User: The target is the archaeal translation initiation factor IF-5A: MPGTTRVEVRTLKVGRYVALDDNAYKILGMSKSKPGKHGGAKARIELEDIFTGQKKSHVSPVTDSINVPMIEKGSAIITHIDGGEVHAMDNKTYETLILPLDGMSLEAGGEILWMEAMGRYKIIRDH

The starting binder is a nanobody: QVQLQESGGGLVQAGGSLRLSCAASGNIDDFPIMGWYRQAPGKEREFVAAINIVGPTAYADSVKGRFTISRDNAKNTVYLQMNSLKPEDTAVYYCASLNSKYWGQGTQVTVSS

In silico complex, binder last:
């Protein structure tokens, strides 16, 4: 899967990320259990979609591999806002980025911080 | 300190062309992103085009394919080539330095049908 690496489920920690079904998730919680005498240990992983905020649970054997998304962050200068889309020029690459406004109060010339995972962008509001 | 001076506005028939210029004072490194904005009577100022110091550009959808922004860093000057002009392009055009939030005084463009 492009934009990801693989790790064992046992190495995951709260606050880190996973990629499932082409979506990036932040790990909110983890617990482990042993189902019966002949079952291997499993992890129950509580997840939040980075871009939508939708929550879900994922269960996997601790010995399985799972994708971890590559996270990029940067800053950009806003050129304009059009119909709920923020258009900005990246301060490092100077490429035009298009990001959701998400109800923020922004204007041309303002500087934003952004993050990218698996081809999707968002403005880091609290950063 | 940045000062921006627009020129090249005027009256033109629909379908015609104009070239706007924006001369900037000060160090070229103080103008990494320059832009053109416009304001028609009774309307809010709107984005037209932007250009960064290394060349990449952005355009409003309403002007794509008709307007071209360019810059001459040796002269500290930004240009807006406006082709296929429409009455809807009638406005005062402002040059801006986005990083420093400086604006020029504006130049009037009037497109008659």
């Amino acid at each position: 899967m492009p934009g990801t690496t693989r790790v064992e489920v046992r190495t995951l920690k709260v606050g880190r990320y996973v990629a499932l079904d082409d979506n990036a998730y932040k790990i909110l919680g983890m617990s482990k259990s042993k189902p019966g005498k002949h079952g291997g240990a499993k992890a129950r992983i509580e997840l939040e979609d980075i871009f939508t905020g939708q929550k879900k649970s994922h269960v996997s054997p601790v010995t399985d591999s799972i994708n971890v998304p590559m996270i990029e962050k940067g800053s950009a200068i806003i050129t304009h806002i059009d119909g709920g889309e923020v258009h900005a020029m990246d301060n490092k690459t100077y490429e035009t980025l298009i990001l959701p406004l998400d109800g923020m109060s922004l204007e041309a010339g303002g500087e934003i911080l952004w993050m990218e995972a698996m081809g999707r962008y968002k403005i880091i509001r609290d950063h | 300190q940045v000062q921006l001076q627009e020129s090249g506005g005027g009256l033109v028939q629909a379908g015609g062309s104009l070239r706007l210029s924006c001369a900037a004072s000060g160090n070229i490194d103080d103008f990494p992103i320059m832009g053109w904005y416009r304001q028609a009577p009774g309307k809010e100022r709107e984005f037209v085009a932007a250009i960064n110091i290394v060349g990449p550009t952005a355009y409003a959808d309403s002007v794509k394919g008709r307007f071209t922004i360019s810059r001459d860093n040796a002269k500290n000057t930004v240009y807006l080539q406006m082709n296929s002009l429409k009455p809807e392009d009638t406005a005062v055009y402002y040059c801006a330095s986005l990083n420093s939030k400086y604006w020029g005084q504006g130049t009037q463009v009037t497109v008659s049908s």

How does it sit on the target?

Reply: Every structure and change in binding here is a computed prediction, not a measurement. Residues are numbered sequentially along each chain.

The nanobody lies across a patch made mostly of strands. Its framework Tyr37 hydrogen-bonds to the backbone of target Thr79 and rests against Ala108, while its Phe47 covers Thr79 and His80. In CDR1, Ile33 meets target Ile77 and Met89. In CDR2, Ala50 touches target Thr79, and Asn52 and Val54 lean on target Tyr94, with Asn52 also bonding to its backbone. In CDR3, Leu98 contacts target Thr79 and Gly109, and Lys101 also reaches Gly109. Binder Asp61 sits near the like-charged target Asp82.

User: Is binding gained or reduced with Thr57Ile/Leu98Ile?

Reply: Neither; predicted binding is about the same. Binder residue 57 stays peripheral, grazing target Met89 and losing a faint contact with Thr96. Ile98 keeps target Thr79 but lets go of Gly109. The starting design remains the incumbent, the best so far and the base for the next step.

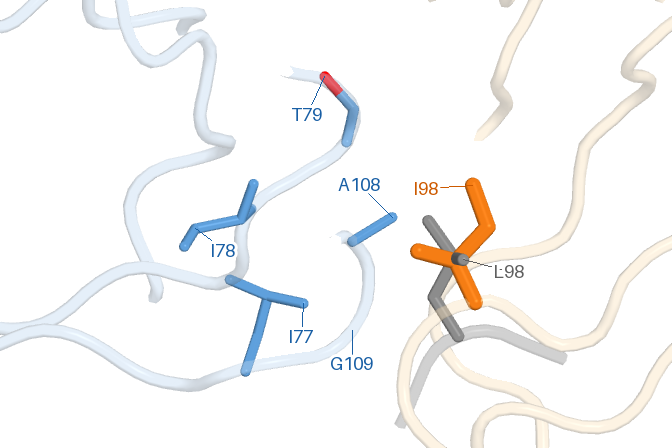
Leu98Ile near target Ile77, Thr79 and Gly109, with the old side chain gray, the new one orange and target residues blue. Throughout, dashed lines are the polar contacts of just the one model drawn; the discussion ignores those that don't recur across predictions.

User: Does Ala50Ser/Leu98Ile compromise recognition of the target?

Reply: Yes, predicted recognition suffers. Both binder positions lose their close fit against target Thr79: Ser50 only skims Thr79 and Met89, and Ile98 skims Ile77, Ile78 and Gly109. Ile98 is tolerated in the previous pair, so suspicion falls on the polar serine, though it is not tested alone. The incumbent stays.

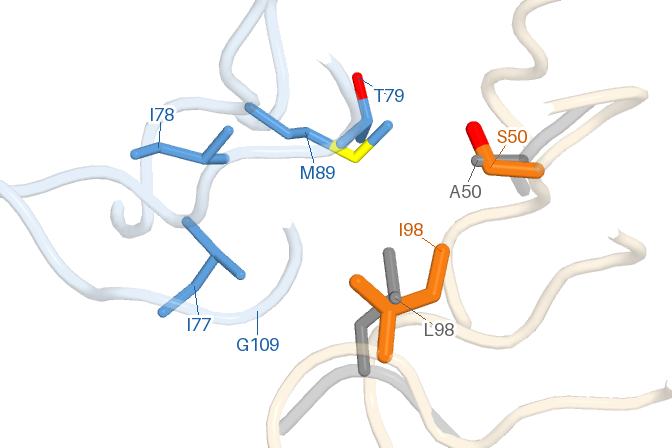
Ala50Ser/Leu98Ile with target Ile77, Thr79, Met89 and Gly109.

User: Is the Ala58Glu/Leu98Val variant predicted to be the better binder?

Reply: Yes, predicted better, and it becomes the incumbent. Binder Ala58 only brushes target Met89 and Thr96, whereas glutamate reaches far enough to hydrogen-bond with Thr79 and His87 and lie against His80. A carboxylate suits these hydroxyl and imidazole donors. The shorter Val98 keeps only light contacts, so Glu58 is the likelier contributor, but the pair cannot settle that.

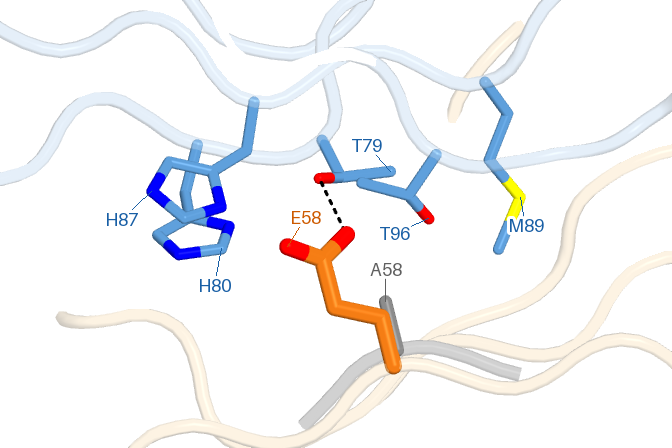
Ala58Glu among target Thr79, His80 and His87.

User: Is Glu58Gly deleterious to binding?

Reply: Yes, it is predicted to be deleterious. Glycine gives up the hydrogen bonds to target Thr79 and His87 and the packing with His80, leaving a glancing contact with Met89. This single mutation supports a real role for the glutamate, although glycine may also loosen the binder's backbone. Glu58 stays.

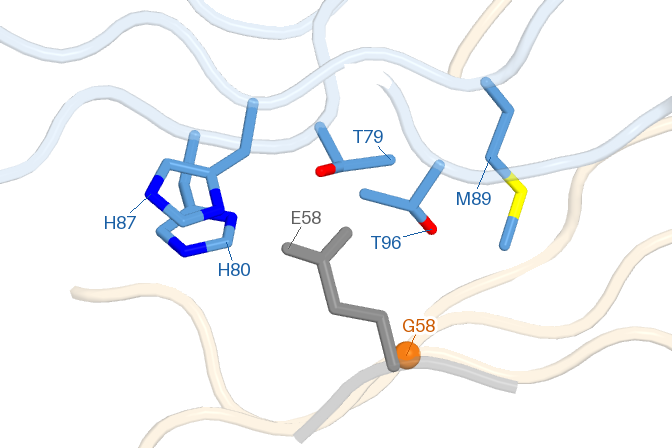
Glu58Gly beside target Thr79, His80, His87 and Met89.

User: Is binding gained or reduced with Pro56Leu/Val98Thr?

Reply: Sharply reduced, in the prediction. Binder Pro56 lightly touches target Met89 and Tyr94, while leucine presses against Tyr94 and Glu95. Binder Asn52 and Ile53 also gain packing, with Met89 and Tyr94 respectively. Thr98 loses valine's faint contact with target Thr79 and brings a hydroxyl near Ile77 and Ile78. The contacts do not explain so large a drop, and neither mutation is kept.

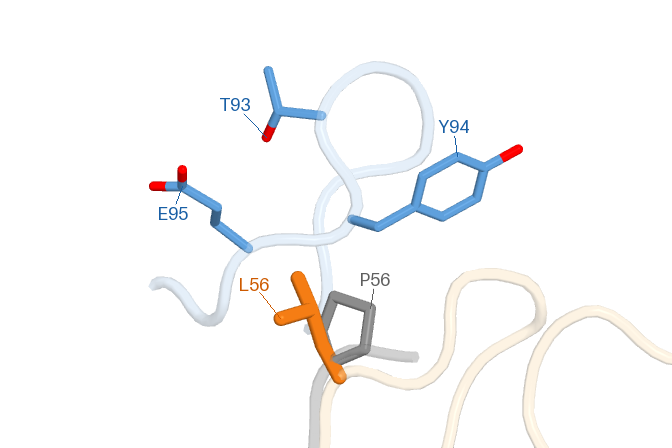
Pro56Leu next to target Thr93, Tyr94 and Glu95.

User: Does Ile51Pro compromise recognition?

Reply: Yes, predicted recognition is severely compromised. Binder Ile51 hardly reaches target Met89, yet with proline the complex has no reliable modelled arrangement. Proline lacks a backbone amide hydrogen and restricts the chain, so it probably distorts the start of CDR2. Ile51 stays.

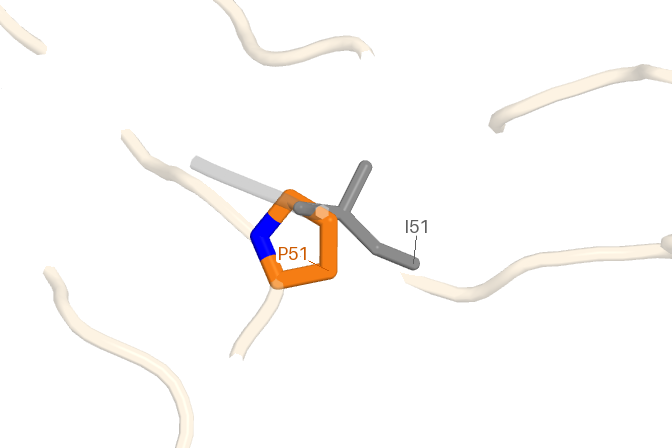
Ile51Pro in the binder, with no target residue near enough to draw.

User: Is the Ile33Tyr variant expected to bind better?

Reply: No, it is predicted worse. Isoleucine fits against the hydrophobic target Ile77 and Met89, while tyrosine lands on Thr79 instead. Binder Pro32 and Asn99 pick up contacts, but Glu58 loses its bond to target Thr79, Tyr37 leaves Ala108 and Asn52 leaves Tyr94. The larger ring seems to shift the whole binder. Ile33 stays.

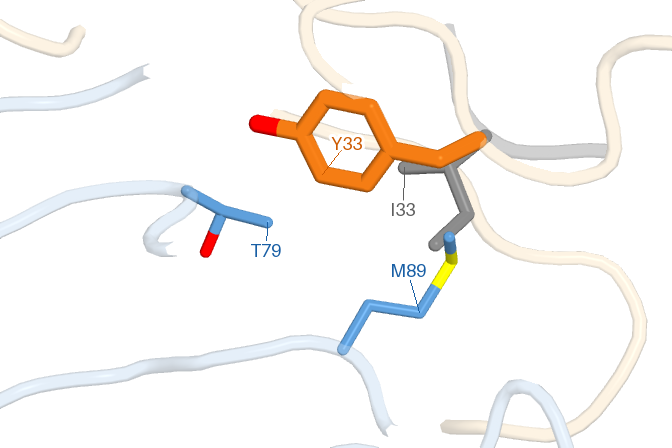
Ile33Tyr near target Thr79 and Met89, with the old binder overlaid on the new pose.

User: Is Ala50Asp/Asn52Phe deleterious to binding?

Reply: Yes, strongly so in the prediction. In the incumbent, Ala50 lies lightly against target Thr79 and Met89, and Asn52 against Tyr94. The variant cannot be placed with confidence, so its contacts are unknown. A buried charge at 50 or crowding at 52 could be responsible. Neither is carried forward.

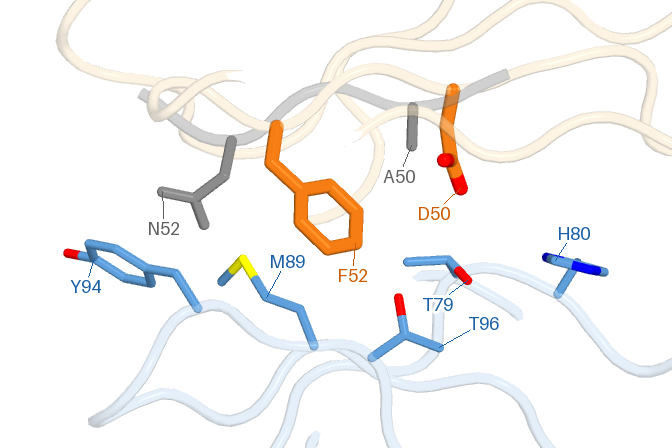
Ala50Asp/Asn52Phe with target Thr79, Met89 and Tyr94.

User: Is binding gained or reduced with Pro56Ala?

Reply: Neither; it is predicted to be essentially unchanged. Alanine grazes target Met89 and Tyr94 as proline does, and binder Asn52 gains contact with Met89. The proline ring appears dispensable, but with no advantage to replacing it, the incumbent stays.

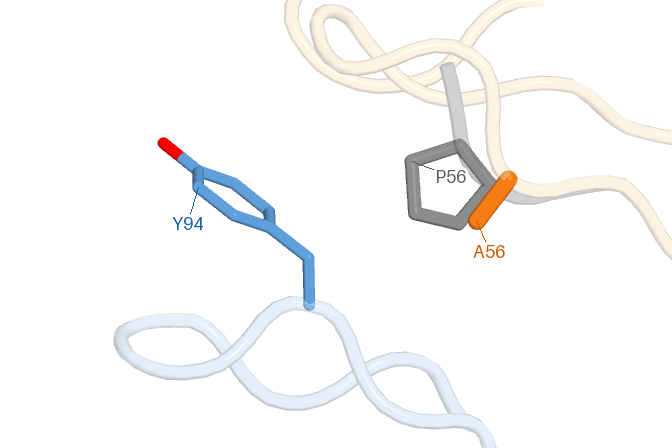
Pro56Ala beside target Tyr94.

User: Does Ala50Ser/Asn52Arg compromise recognition?

Reply: Yes, predicted recognition falls steeply. Ser50 loses alanine's light contacts with target Thr79 and Met89. Arg52 trades packing against target Tyr94 for hydrogen bonds to its backbone and to Thr96, and binder Ile33 gains contact with Thr79. The new bonds may not repay confining a long, charged side chain, though the serine could share the blame. Both are dropped.

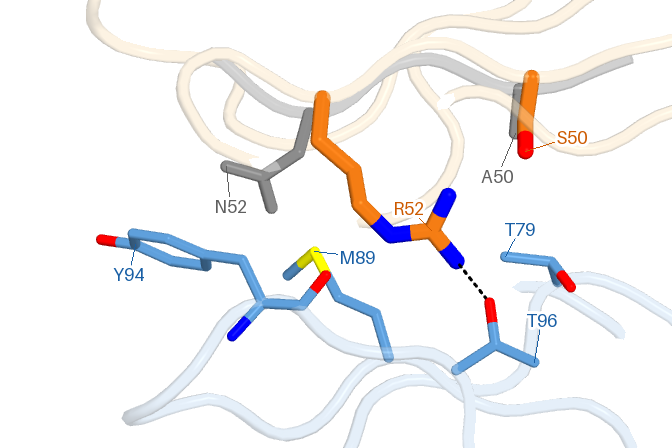
Ala50Ser/Asn52Arg with target Thr79, Met89, Tyr94 and Thr96.

User: Is the Thr57Ala variant predicted to be the better binder?

Reply: No, predicted comparable. Threonine's marginal contact with target Met89 disappears, while binder Ile53 settles against target Tyr94. Together with the earlier isoleucine, this suggests that position 57 contributes little. The incumbent is unchanged.

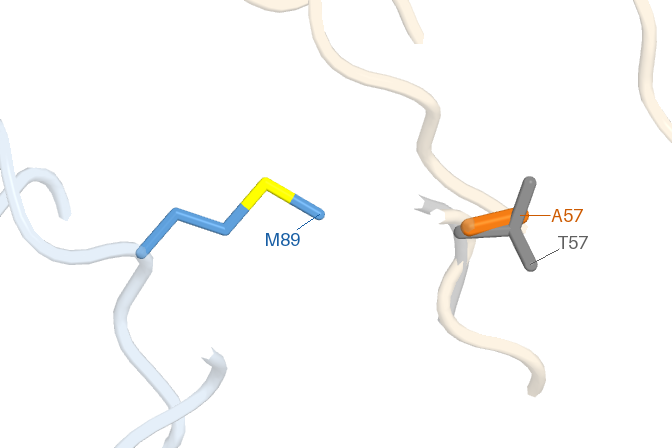
Thr57Ala near target Met89.

User: Is Pro32Lys deleterious to binding?

Reply: No, it is predicted to be advantageous, and Lys32 joins the incumbent. Neither residue holds a steady contact with the target, so direct contacts do not explain the gain. Binder Asp61 is no longer close to target Asp82, which may ease repulsion, and replacing proline may let CDR1 settle differently.

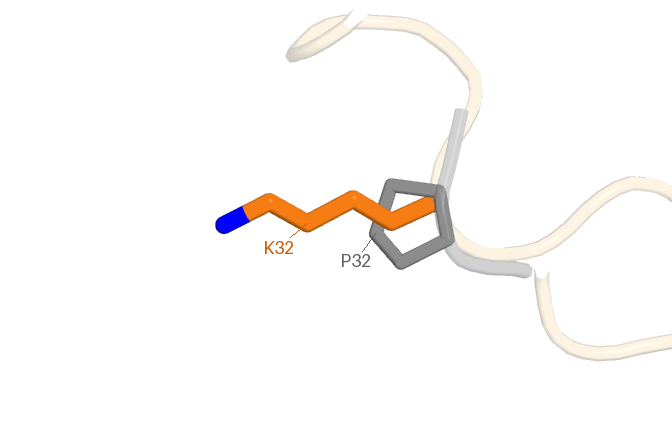
Pro32Lys in the binder, with no target residue near enough to draw.

User: Is binding gained or reduced with Ala50Ser/Asn99His?

Reply: Predicted binding is reduced. His99 lies more firmly against target Ile77 than asparagine does, while Ser50 retains only a light touch on Thr79. Binder Asn52 gains contacts, but Phe47 loses target Thr79, Pro56 loses Tyr94, Glu58 loses Thr96, and Asp61 again nears Asp82. Ser50 is a recurring suspect, though always with a partner mutation. The incumbent stays.

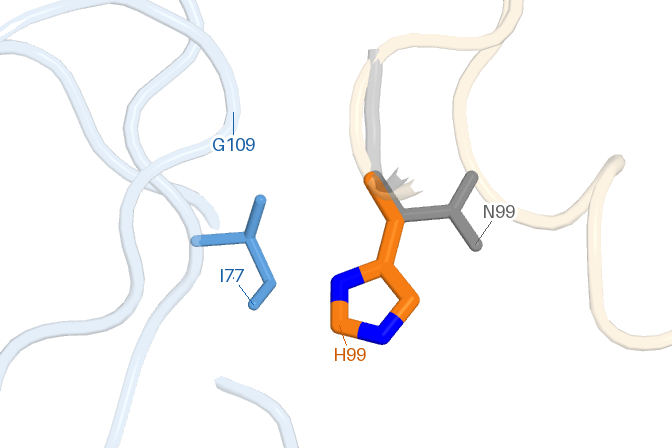
Asn99His next to target Ile77 and Gly109.

User: Does Ile53Val/Lys101Gly compromise recognition?

Reply: Yes, predicted recognition weakens. In the incumbent, Lys101 lies along target Glu107 and Gly109 and forms a salt bridge with Glu107. Glycine forfeits all of this. Val53 gains contact with target Tyr94, where Ile53 has no steady partner, so the missing lysine is the more plausible cause. Neither mutation is kept.

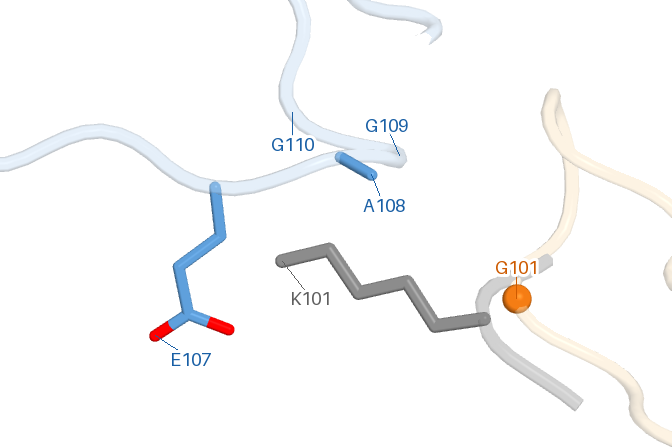
Lys101Gly beside target Glu107, Ala108, Gly109 and Gly110.

User: Is the Pro56Arg variant expected to be the better binder?

Reply: No, it is predicted comparable. Arginine keeps proline's contact with target Tyr94 and extends to Glu95, without a salt bridge. Binder Asn52 gains contacts with target Met89 and the Tyr94 backbone, but Glu58 loses Thr96 and Asp61 approaches Asp82. Position 56 seems to accept both small and long side chains. Pro56 stays.

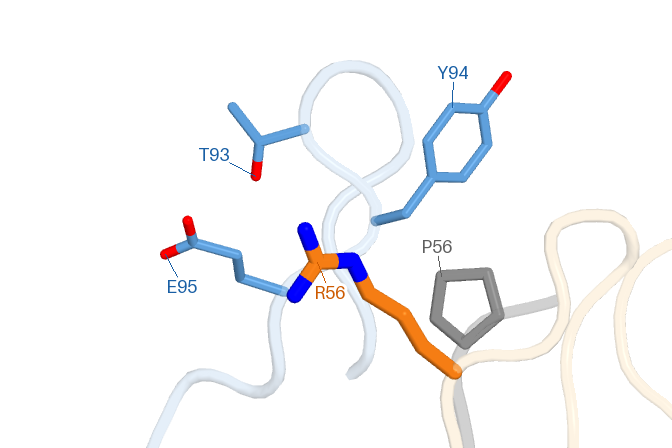
Pro56Arg next to target Thr93, Tyr94 and Glu95.

User: Is Asn52Ser deleterious to binding?

Reply: No, the prediction favors it, and it becomes the incumbent. Serine still rests against target Tyr94, and now binder Lys32 and Ile33 meet that tyrosine too, while Pro56 reaches target Glu95. The smaller side chain probably lets both loops close in around the ring. That would fit the poor predictions for the pairs containing Phe52 or Arg52.

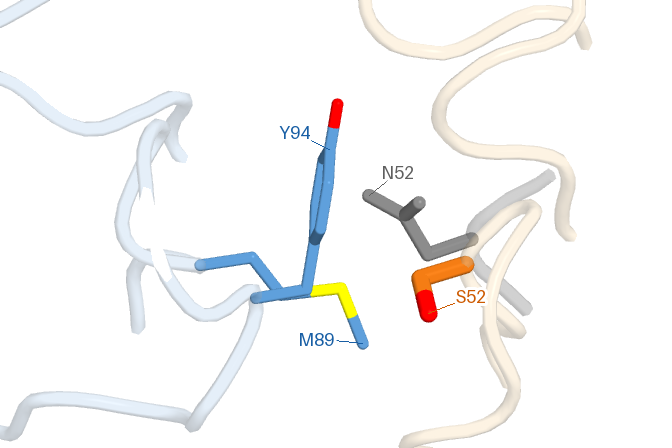
Asn52Ser beside target Met89 and Tyr94.

User: Which design is best overall?

Reply: It carries Pro32Lys/Asn52Ser/Ala58Glu/Leu98Val and is predicted to bind far better than the start, with a confidently modelled interface.

Its sequence is: QVQLQESGGGLVQAGGSLRLSCAASGNIDDFKIMGWYRQAPGKEREFVAAISIVGPTEYADSVKGRFTISRDNAKNTVYLQMNSLKPEDTAVYYCASVNSKYWGQGTQVTVSS

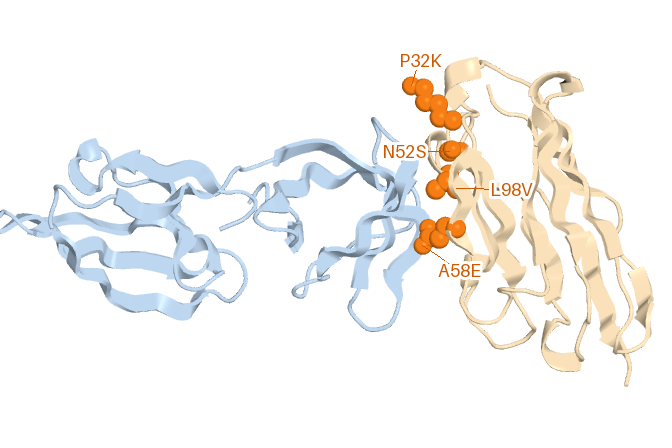
The whole final complex, with the target pale blue, the binder pale orange and side chains that differ from the start as orange spheres.

User: What does this target want from a binder?

Reply: The predictions favor a binder that engages three areas. At target Thr79, His80 and His87, they favor a long hydrogen-bond acceptor, Glu58, alongside the aromatic Tyr37 and Phe47. Around target Ile77, Met89 and Tyr94, they favor aliphatic Ile33 and a small residue at 52, with binder Lys32, Ile53, Val54 and Pro56 surrounding the tyrosine. At target Glu107, they appear to favor a positive partner, Lys101. Binder positions 56 and 57 allow some variety, and Asp61 remains near target Asp82, an unresolved pairing of like charges.

The predictions argue against proline at binder position 51, tyrosine at 33 and glycine at 58. On evidence from paired mutations only, they also discourage polar or charged residues at 50, bulk at 52, removing Lys101, and combining Leu56 with Thr98.